User: How can a nanobody grip a surface that mixes greasy side chains with acidic and basic ones, spread over helix, strand and loop? The target is the cell division protein SepF from Gloeothece.

Target sequence: MRATQSELSVFYLSHLEEVTEVIDILRERQTVIVNLEQLNLAKTQRVIDWISGCTQAIDGQIIWLGERSFMFAPCTVKVIADESKRSYISPRVKVS

Starting nanobody: EVQLVESGGGLVQAGGSLRLSCVASGITFSDYALAWYRQPPGNERDWVATILLRTTAYADSVKGRFTVSRDNAKNTLYLQMNSLEPEDTATYYCWDDRRKIWGQGTLVTVSS

A model of the two together, with the target as the first chain:
């Protein structure tokens, strides 16, 4: 596999089945952006939990980009953001 | 006109608790991300907590002490702050990510 930081996959998820492609990209230690606006509320929560769990398993990063868009990056990628506008959603187990 | 109005700030002793509220007017909070930020005196605005649906995230400095929540029926975002420390002193702002708007802020002062 060619290791390049210029490759970035963007998914506009409309079906849960597409999540496996996102997970495959993360397993190869590549960065992916997903948009969840096309999913209903229940599926949105499931996908967030699903991809976040996988990202945590590879010691990756979860960056909330706003709206229903998230970036998932491996720990080897240096993410630089405007400090005054930065927002993070870290992976975690939540009981509410 | 669209406004976010924070309230609930004040003076509290270390170890105490406060609950902040952020009420939206002119808009309805939806299933988009909402956040709390804070600006300590003389410092830049720092992220505190975010909520999207049932998913929450917190800055390391507040984990276990602060809880973010929302009440869609009241169009209100909350921040429950427990075990307050002097380092928590700041002006707290709510942020609506969909509209990219800030509230006016509410001051929290924690004395020892």

Expert: It has to cover nonpolar groups without leaving charges buried and unpaired. The starting nanobody has no reliably predicted binding position. All structures and effects here are computed, with outcomes judged from a modelled interface and never measured. Residues are numbered sequentially along each chain, without an antibody numbering scheme.

User: The first trial changes the binder's tyrosine 32 to aspartate and leucine 34 to methionine, in CDR1. What happens?

Expert: Predicted affinity increases, and this becomes the working design. The nanobody now settles into a defined position, yet neither new residue steadily touches the target, so the effect may be indirect.

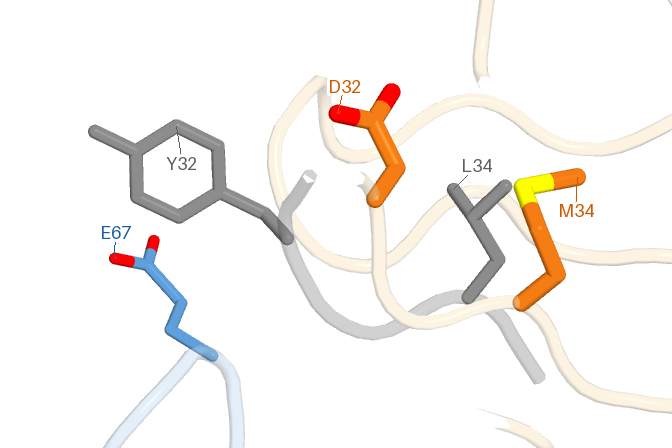
Tyrosine 32 to aspartate and leucine 34 to methionine near the target's Glu67, with old side chains gray, new ones orange and target residues blue. Each close-up shows one of several predicted models, with close polar atoms joined by dashes; the text follows the consensus of the predictions, so the two can differ.

User: What about leucine 52 to tyrosine with alanine 57 to asparagine, in CDR2?

Expert: The pair is predicted to bind more weakly and is dropped. Leu52 lay against the target's Trp64 and Phe70, and Ala57 against its Val93; the variant has no dependable placement. Added bulk or polarity at either position could be responsible.

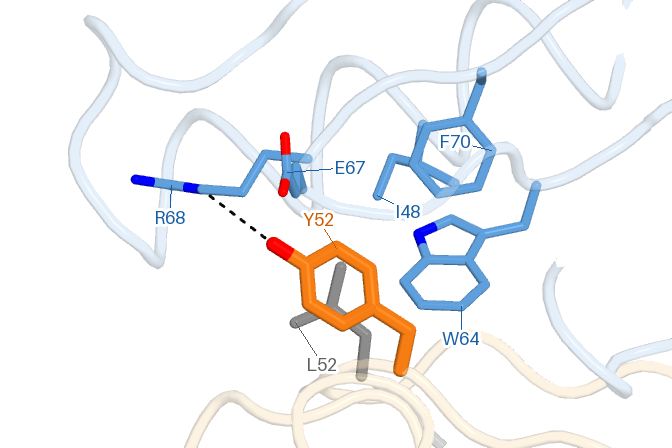
Leucine 52 to tyrosine, with the target's Ile48, Trp64, Arg68 and Phe70.

User: And aspartate 97 to proline, in CDR3?

Expert: The modelled interaction gets weaker, so aspartate stays. Asp97 rested against the target's Gly66 and Glu67 and hydrogen-bonded to the Glu67 backbone. Proline lacks a polar side chain and constrains the loop, which may explain why the docking becomes uncertain.

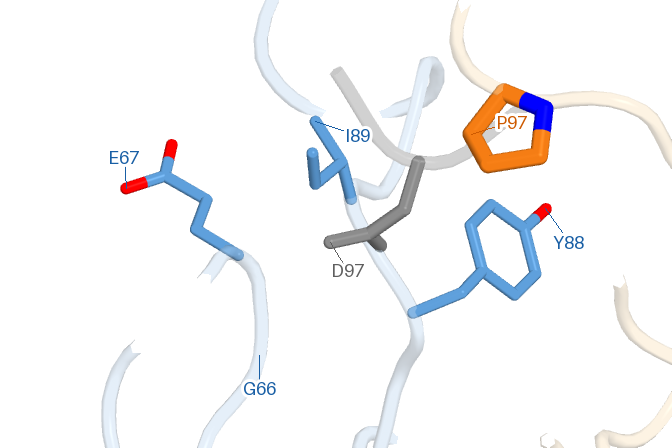
Aspartate 97 to proline beside the target's Gly66 and Glu67.

User: Leucine 53 to isoleucine with threonine 56 to tryptophan?

Expert: Predicted affinity decreases sharply, and neither is kept. Leu53 nestled against Leu41, Thr44 and Gln45 on the target's helix, while Thr56 only grazed its Lys94. No clear binding mode remains, perhaps because of isoleucine's different branching or tryptophan's size.

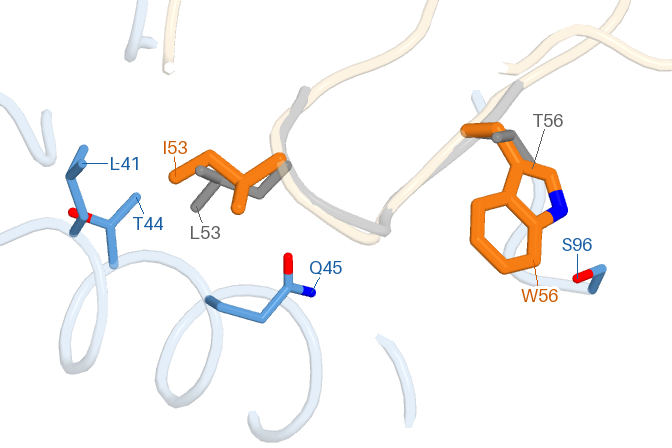
Leucine 53 to isoleucine and threonine 56 to tryptophan, overlaid on the earlier design's pose near the target's Leu41, Thr44 and Gln45.

User: How does alanine 57 to leucine fare?

Expert: It is predicted to bind far more tightly and joins the working design. Where alanine touched the target's Val93, leucine meets its Ile62, Trp64 and Phe70, probably shielding this hydrophobic strand surface from water. The nanobody shifts: its Asp97 reaches Trp64, while its Leu52 leaves Trp64 and its Leu53 leaves Leu41.

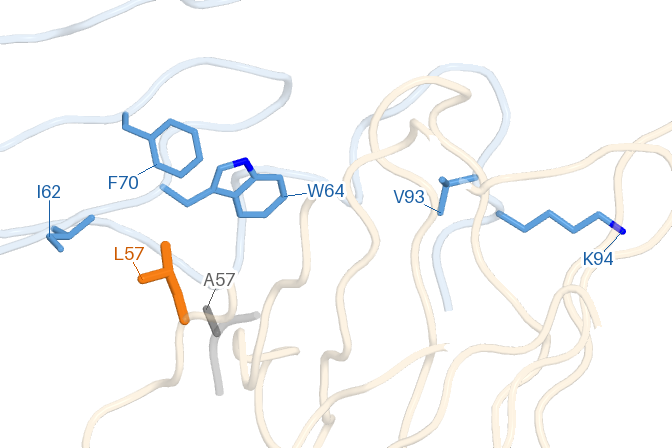
Alanine 57 to leucine, with the target's Ile62, Trp64, Phe70 and Val93.

User: Aspartate 97 to lysine?

Expert: The modelled interaction gets much weaker, and lysine is discarded. Asp97 touched the target's Trp64 and Glu67, hydrogen-bonding to the latter's backbone, whereas the variant cannot be placed reliably. Lysine might seem to suit a neighbouring glutamate, but it cannot accept a hydrogen bond as aspartate can.

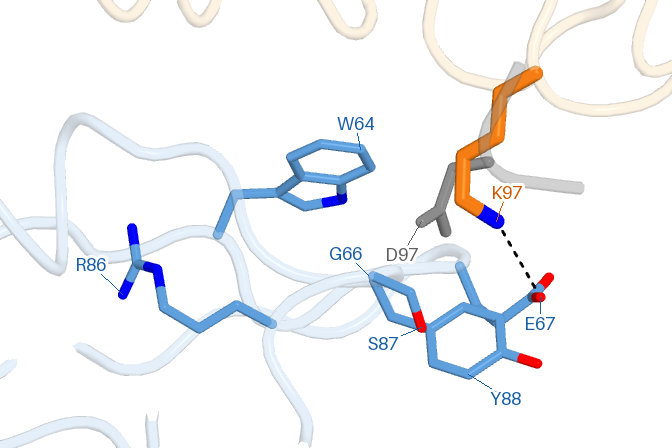
Aspartate 97 to lysine among the target's Trp64, Glu67 and Arg86.

User: Phenylalanine 29 to serine in CDR1, with arginine 98 to lysine in CDR3?

Expert: This version is predicted to bind better, and both mutations carry forward. Neither position holds a lasting contact with the target before or after, so contacts do not explain the gain.

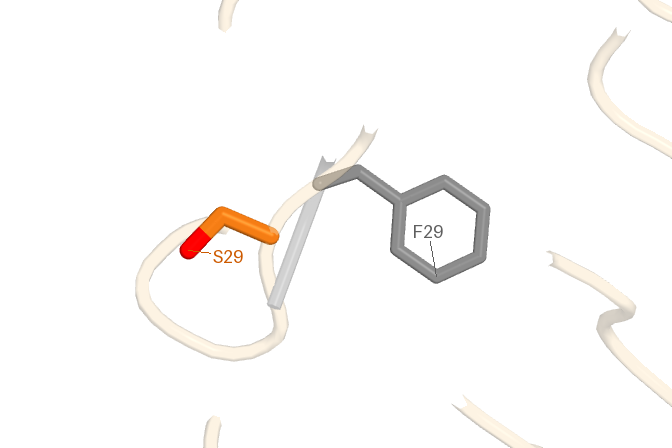
Phenylalanine 29 to serine, with no target residue close enough to draw.

User: Alanine 59 to valine, in CDR2?

Expert: Predicted affinity is essentially unchanged, and alanine stays. Neither side chain engages the target consistently.

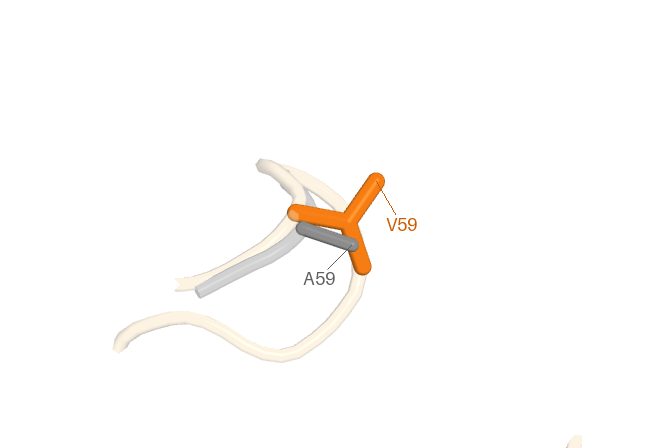
Alanine 59 to valine, with no target residue near enough to show.

User: Aspartate 31 to isoleucine in CDR1, with threonine 50 to serine in CDR2?

Expert: Together they are predicted to bind much more weakly and are set aside. Asp31 touched the target's Leu41 and made a backbone hydrogen bond to its Arg68. Isoleucine touches both but loses that bond, while serine, like threonine, meets the target's Trp64. The nanobody moves, bringing its Leu52 to Arg68 and its Leu53 to Leu41, so extra contacts need not mean a better fit.

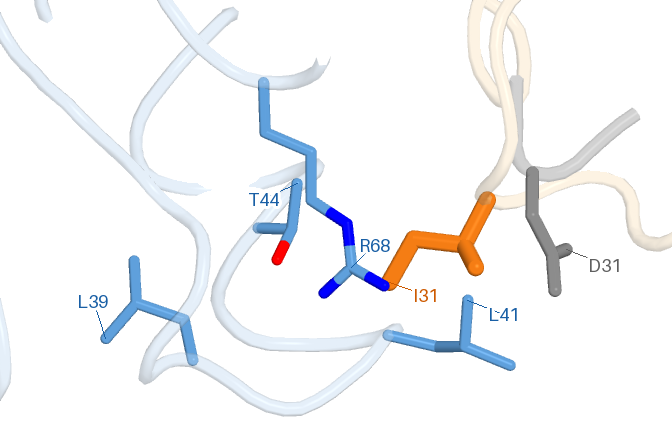
Aspartate 31 to isoleucine, with the target's Leu41, Thr44 and Arg68.

User: Arginine 54 to leucine in CDR2, with tryptophan 95 to threonine in CDR3?

Expert: Predicted affinity falls steeply, so both are rejected. Leucine keeps arginine's packing and backbone hydrogen bond with the target's Gln45 but loses the salt bridge to its Asp49. Threonine gives up tryptophan's contact with the target's Ser87. Either loss could matter, and a new salt bridge from the binder's Asp31 to the target's Arg68 does not compensate.

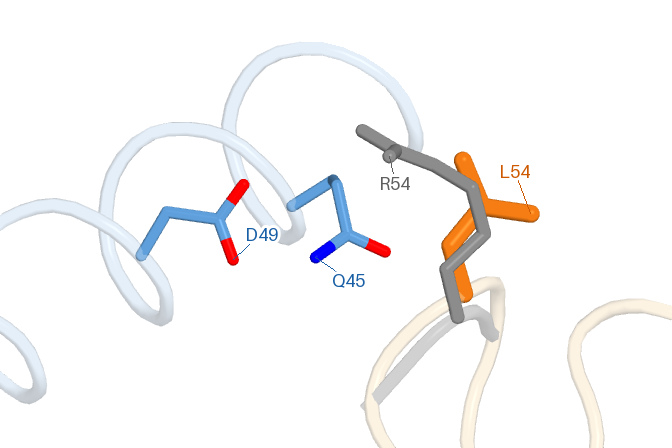
Arginine 54 to leucine beside the target's Gln45 and Asp49.

User: Aspartate 31 to alanine?

Expert: The modelled interaction gets stronger, and alanine enters the working design. It keeps the contact with the target's Leu41 and the backbone hydrogen bond to its Arg68, and the binder's Leu53 regains Leu41. A small, uncharged side chain plausibly sits more comfortably beside that leucine.

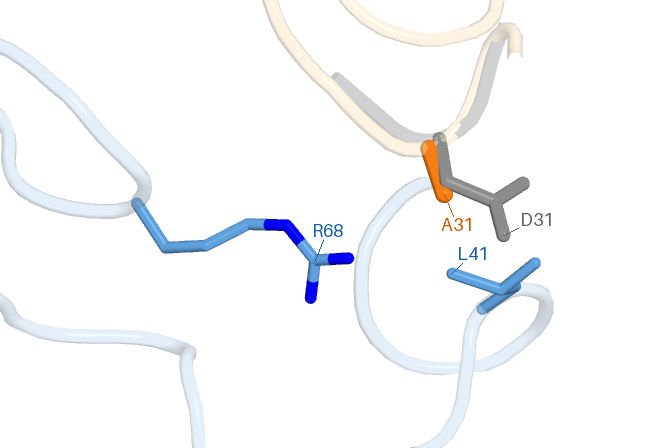
Aspartate 31 to alanine, with the target's Leu41 and Arg68.

User: Leucine 57 to valine with aspartate 97 to threonine?

Expert: The variant is predicted to bind far worse and is dropped. The shorter valine still touches the target's Ile62 and Phe70 but misses Trp64. Threonine keeps Trp64 but loses Glu67, including the hydrogen bond, and the salt bridge that Asp97 makes with the target's Arg86 in the working design. New contacts elsewhere, including a salt bridge from the binder's Asp32 to the target's Arg68, do not offset this.

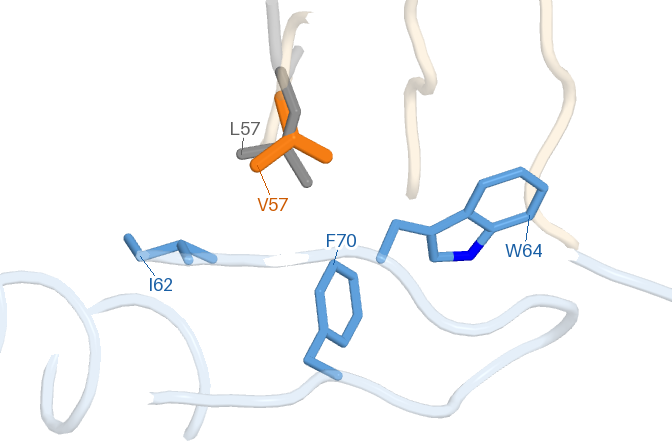
Leucine 57 to valine against the target's Ile62, Trp64 and Phe70.

User: Alanine 35 to glycine in CDR1, with arginine 54 to aspartate?

Expert: There is a large decrease in predicted affinity, and neither stays. Glycine removes the methyl group that touched the target's Trp64. Aspartate keeps the backbone hydrogen bond to the target's Gln45 but no longer lies against it, and the binder's Leu53 loses Leu41. The two mutations' effects cannot be separated.

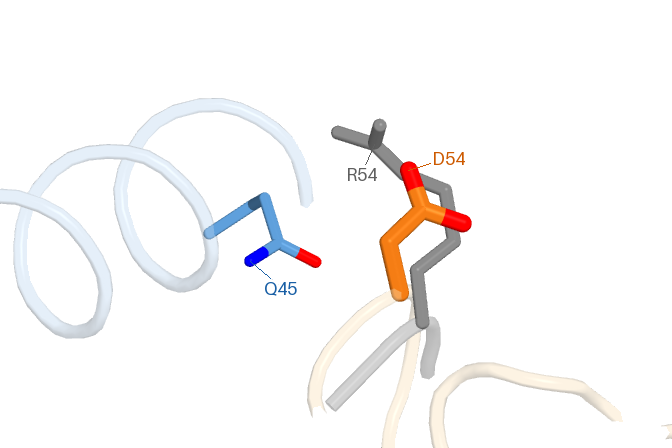
Arginine 54 to aspartate beside the target's Gln45.

User: Leucine 53 to valine with aspartate 97 to phenylalanine?

Expert: The modelled interaction weakens greatly, leaving the working design as it is. Leu53 held the target's helix and Asp97 its Trp64, Glu67 and Arg86; the variant finds no convincing position. Valine has less reach, and phenylalanine can form neither of aspartate's polar links.

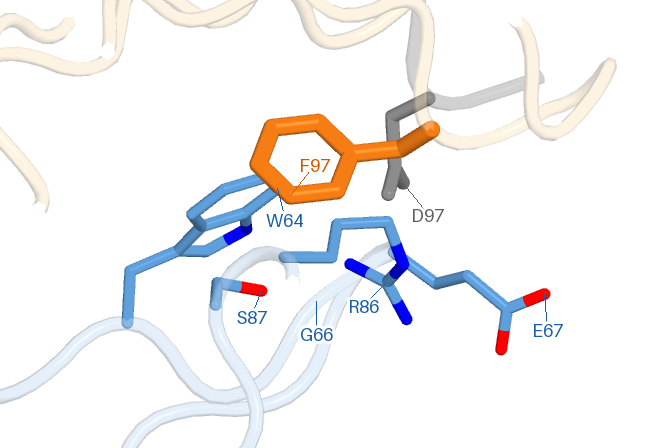
Aspartate 97 to phenylalanine, overlaid on the earlier design's pose near the target's Trp64, Glu67 and Arg86.

User: What about aspartate 97 to asparagine?

Expert: It is predicted to bind much more weakly and is not kept. Asparagine has nearly the same shape, yet the docking becomes unreliable. This suggests that the carboxylate itself matters, hydrogen-bonding to the target's Glu67 backbone and pairing with its Arg86.

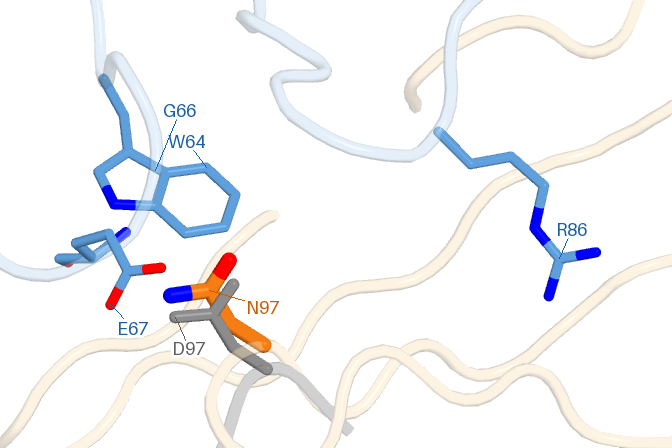
Aspartate 97 to asparagine, with the target's Trp64, Glu67 and Arg86.

User: Leucine 57 to aspartate?

Expert: Predicted affinity drops heavily, so leucine remains. Its contacts with the target's Ile62, Trp64 and Phe70 give way to an undefined binding position, probably because burying a charge on that greasy patch is costly.

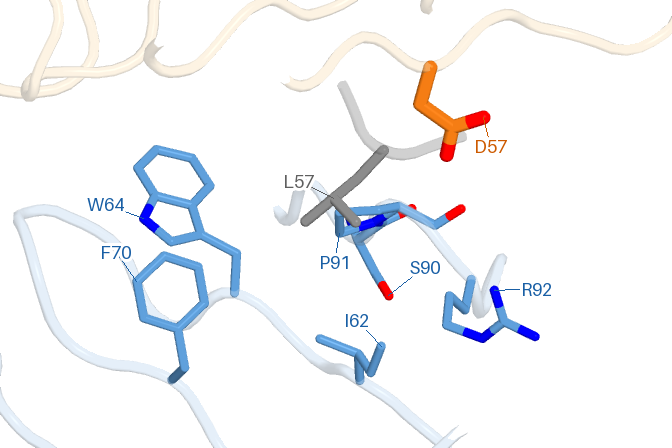
Leucine 57 to aspartate near the target's Ile62, Trp64 and Phe70.

User: Alanine 31 to leucine with threonine 50 to serine?

Expert: This pair is predicted to bind far worse and is discarded. Leucine touches the target's Leu41, Thr44 and Arg68 but loses alanine's backbone hydrogen bond. Serine still meets the target's Trp64, though the nanobody shifts and its Ala35 leaves that ring. Crowding at binder position 31 is plausible, but both bulky replacements came with Ser50, which could be responsible instead.

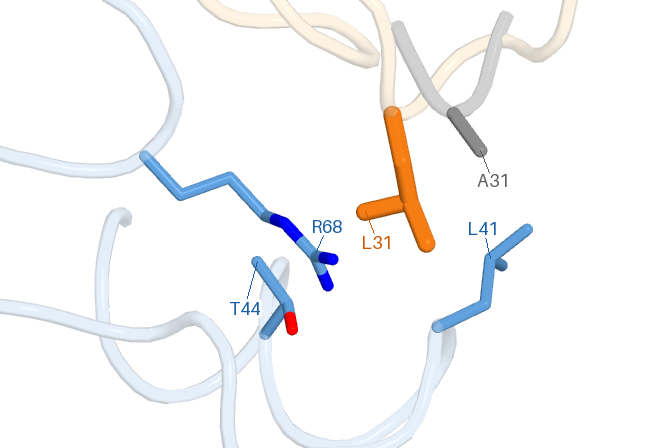
Alanine 31 to leucine, with the target's Leu41, Thr44 and Arg68.

User: Which design comes out best, and what does this target want?

Expert: The best carries Ser29, Ala31, Asp32, Met34, Leu57 and Lys98. It has a confidently modelled interface and is predicted to bind far more tightly than the start.

Final sequence: EVQLVESGGGLVQAGGSLRLSCVASGITSSADAMAWYRQPPGNERDWVATILLRTTLYADSVKGRFTVSRDNAKNTLYLQMNSLEPEDTATYYCWDDKRKIWGQGTLVTVSS

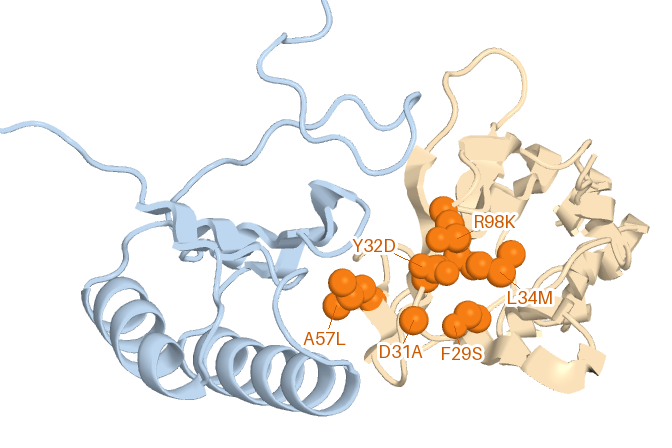
The whole final complex, with the target pale blue, the binder pale orange and side chains that differ from the start as orange spheres.

The predictions favor hydrophobic cover for the target's Ile62, Trp64 and Phe70, above all from leucine at binder position 57. The binder's Ala33, Ala35 and Thr50 also meet Trp64, and its Leu52 meets Phe70. They equally favor aspartate at binder position 97, linking the target's Glu67 backbone and Arg86. At the edge, the binder's Lys100 pairs with Glu67, and its Tyr37 and Trp102 flank Arg86.

Along the target's helix, they favor a small, neutral residue at binder position 31 that preserves the backbone bond to Arg68. The binder's Leu53, Arg54 and Thr55 complete that face, although the first two were changed only alongside other mutations and Thr55 not at all.

The predictions argue against replacing the binder's Asp97, even with asparagine, and against a negative charge at its position 57. More tentatively, they disfavor shortening Leu57 or Leu53, adding bulk at position 31 and trimming the side chains around the target's Trp64.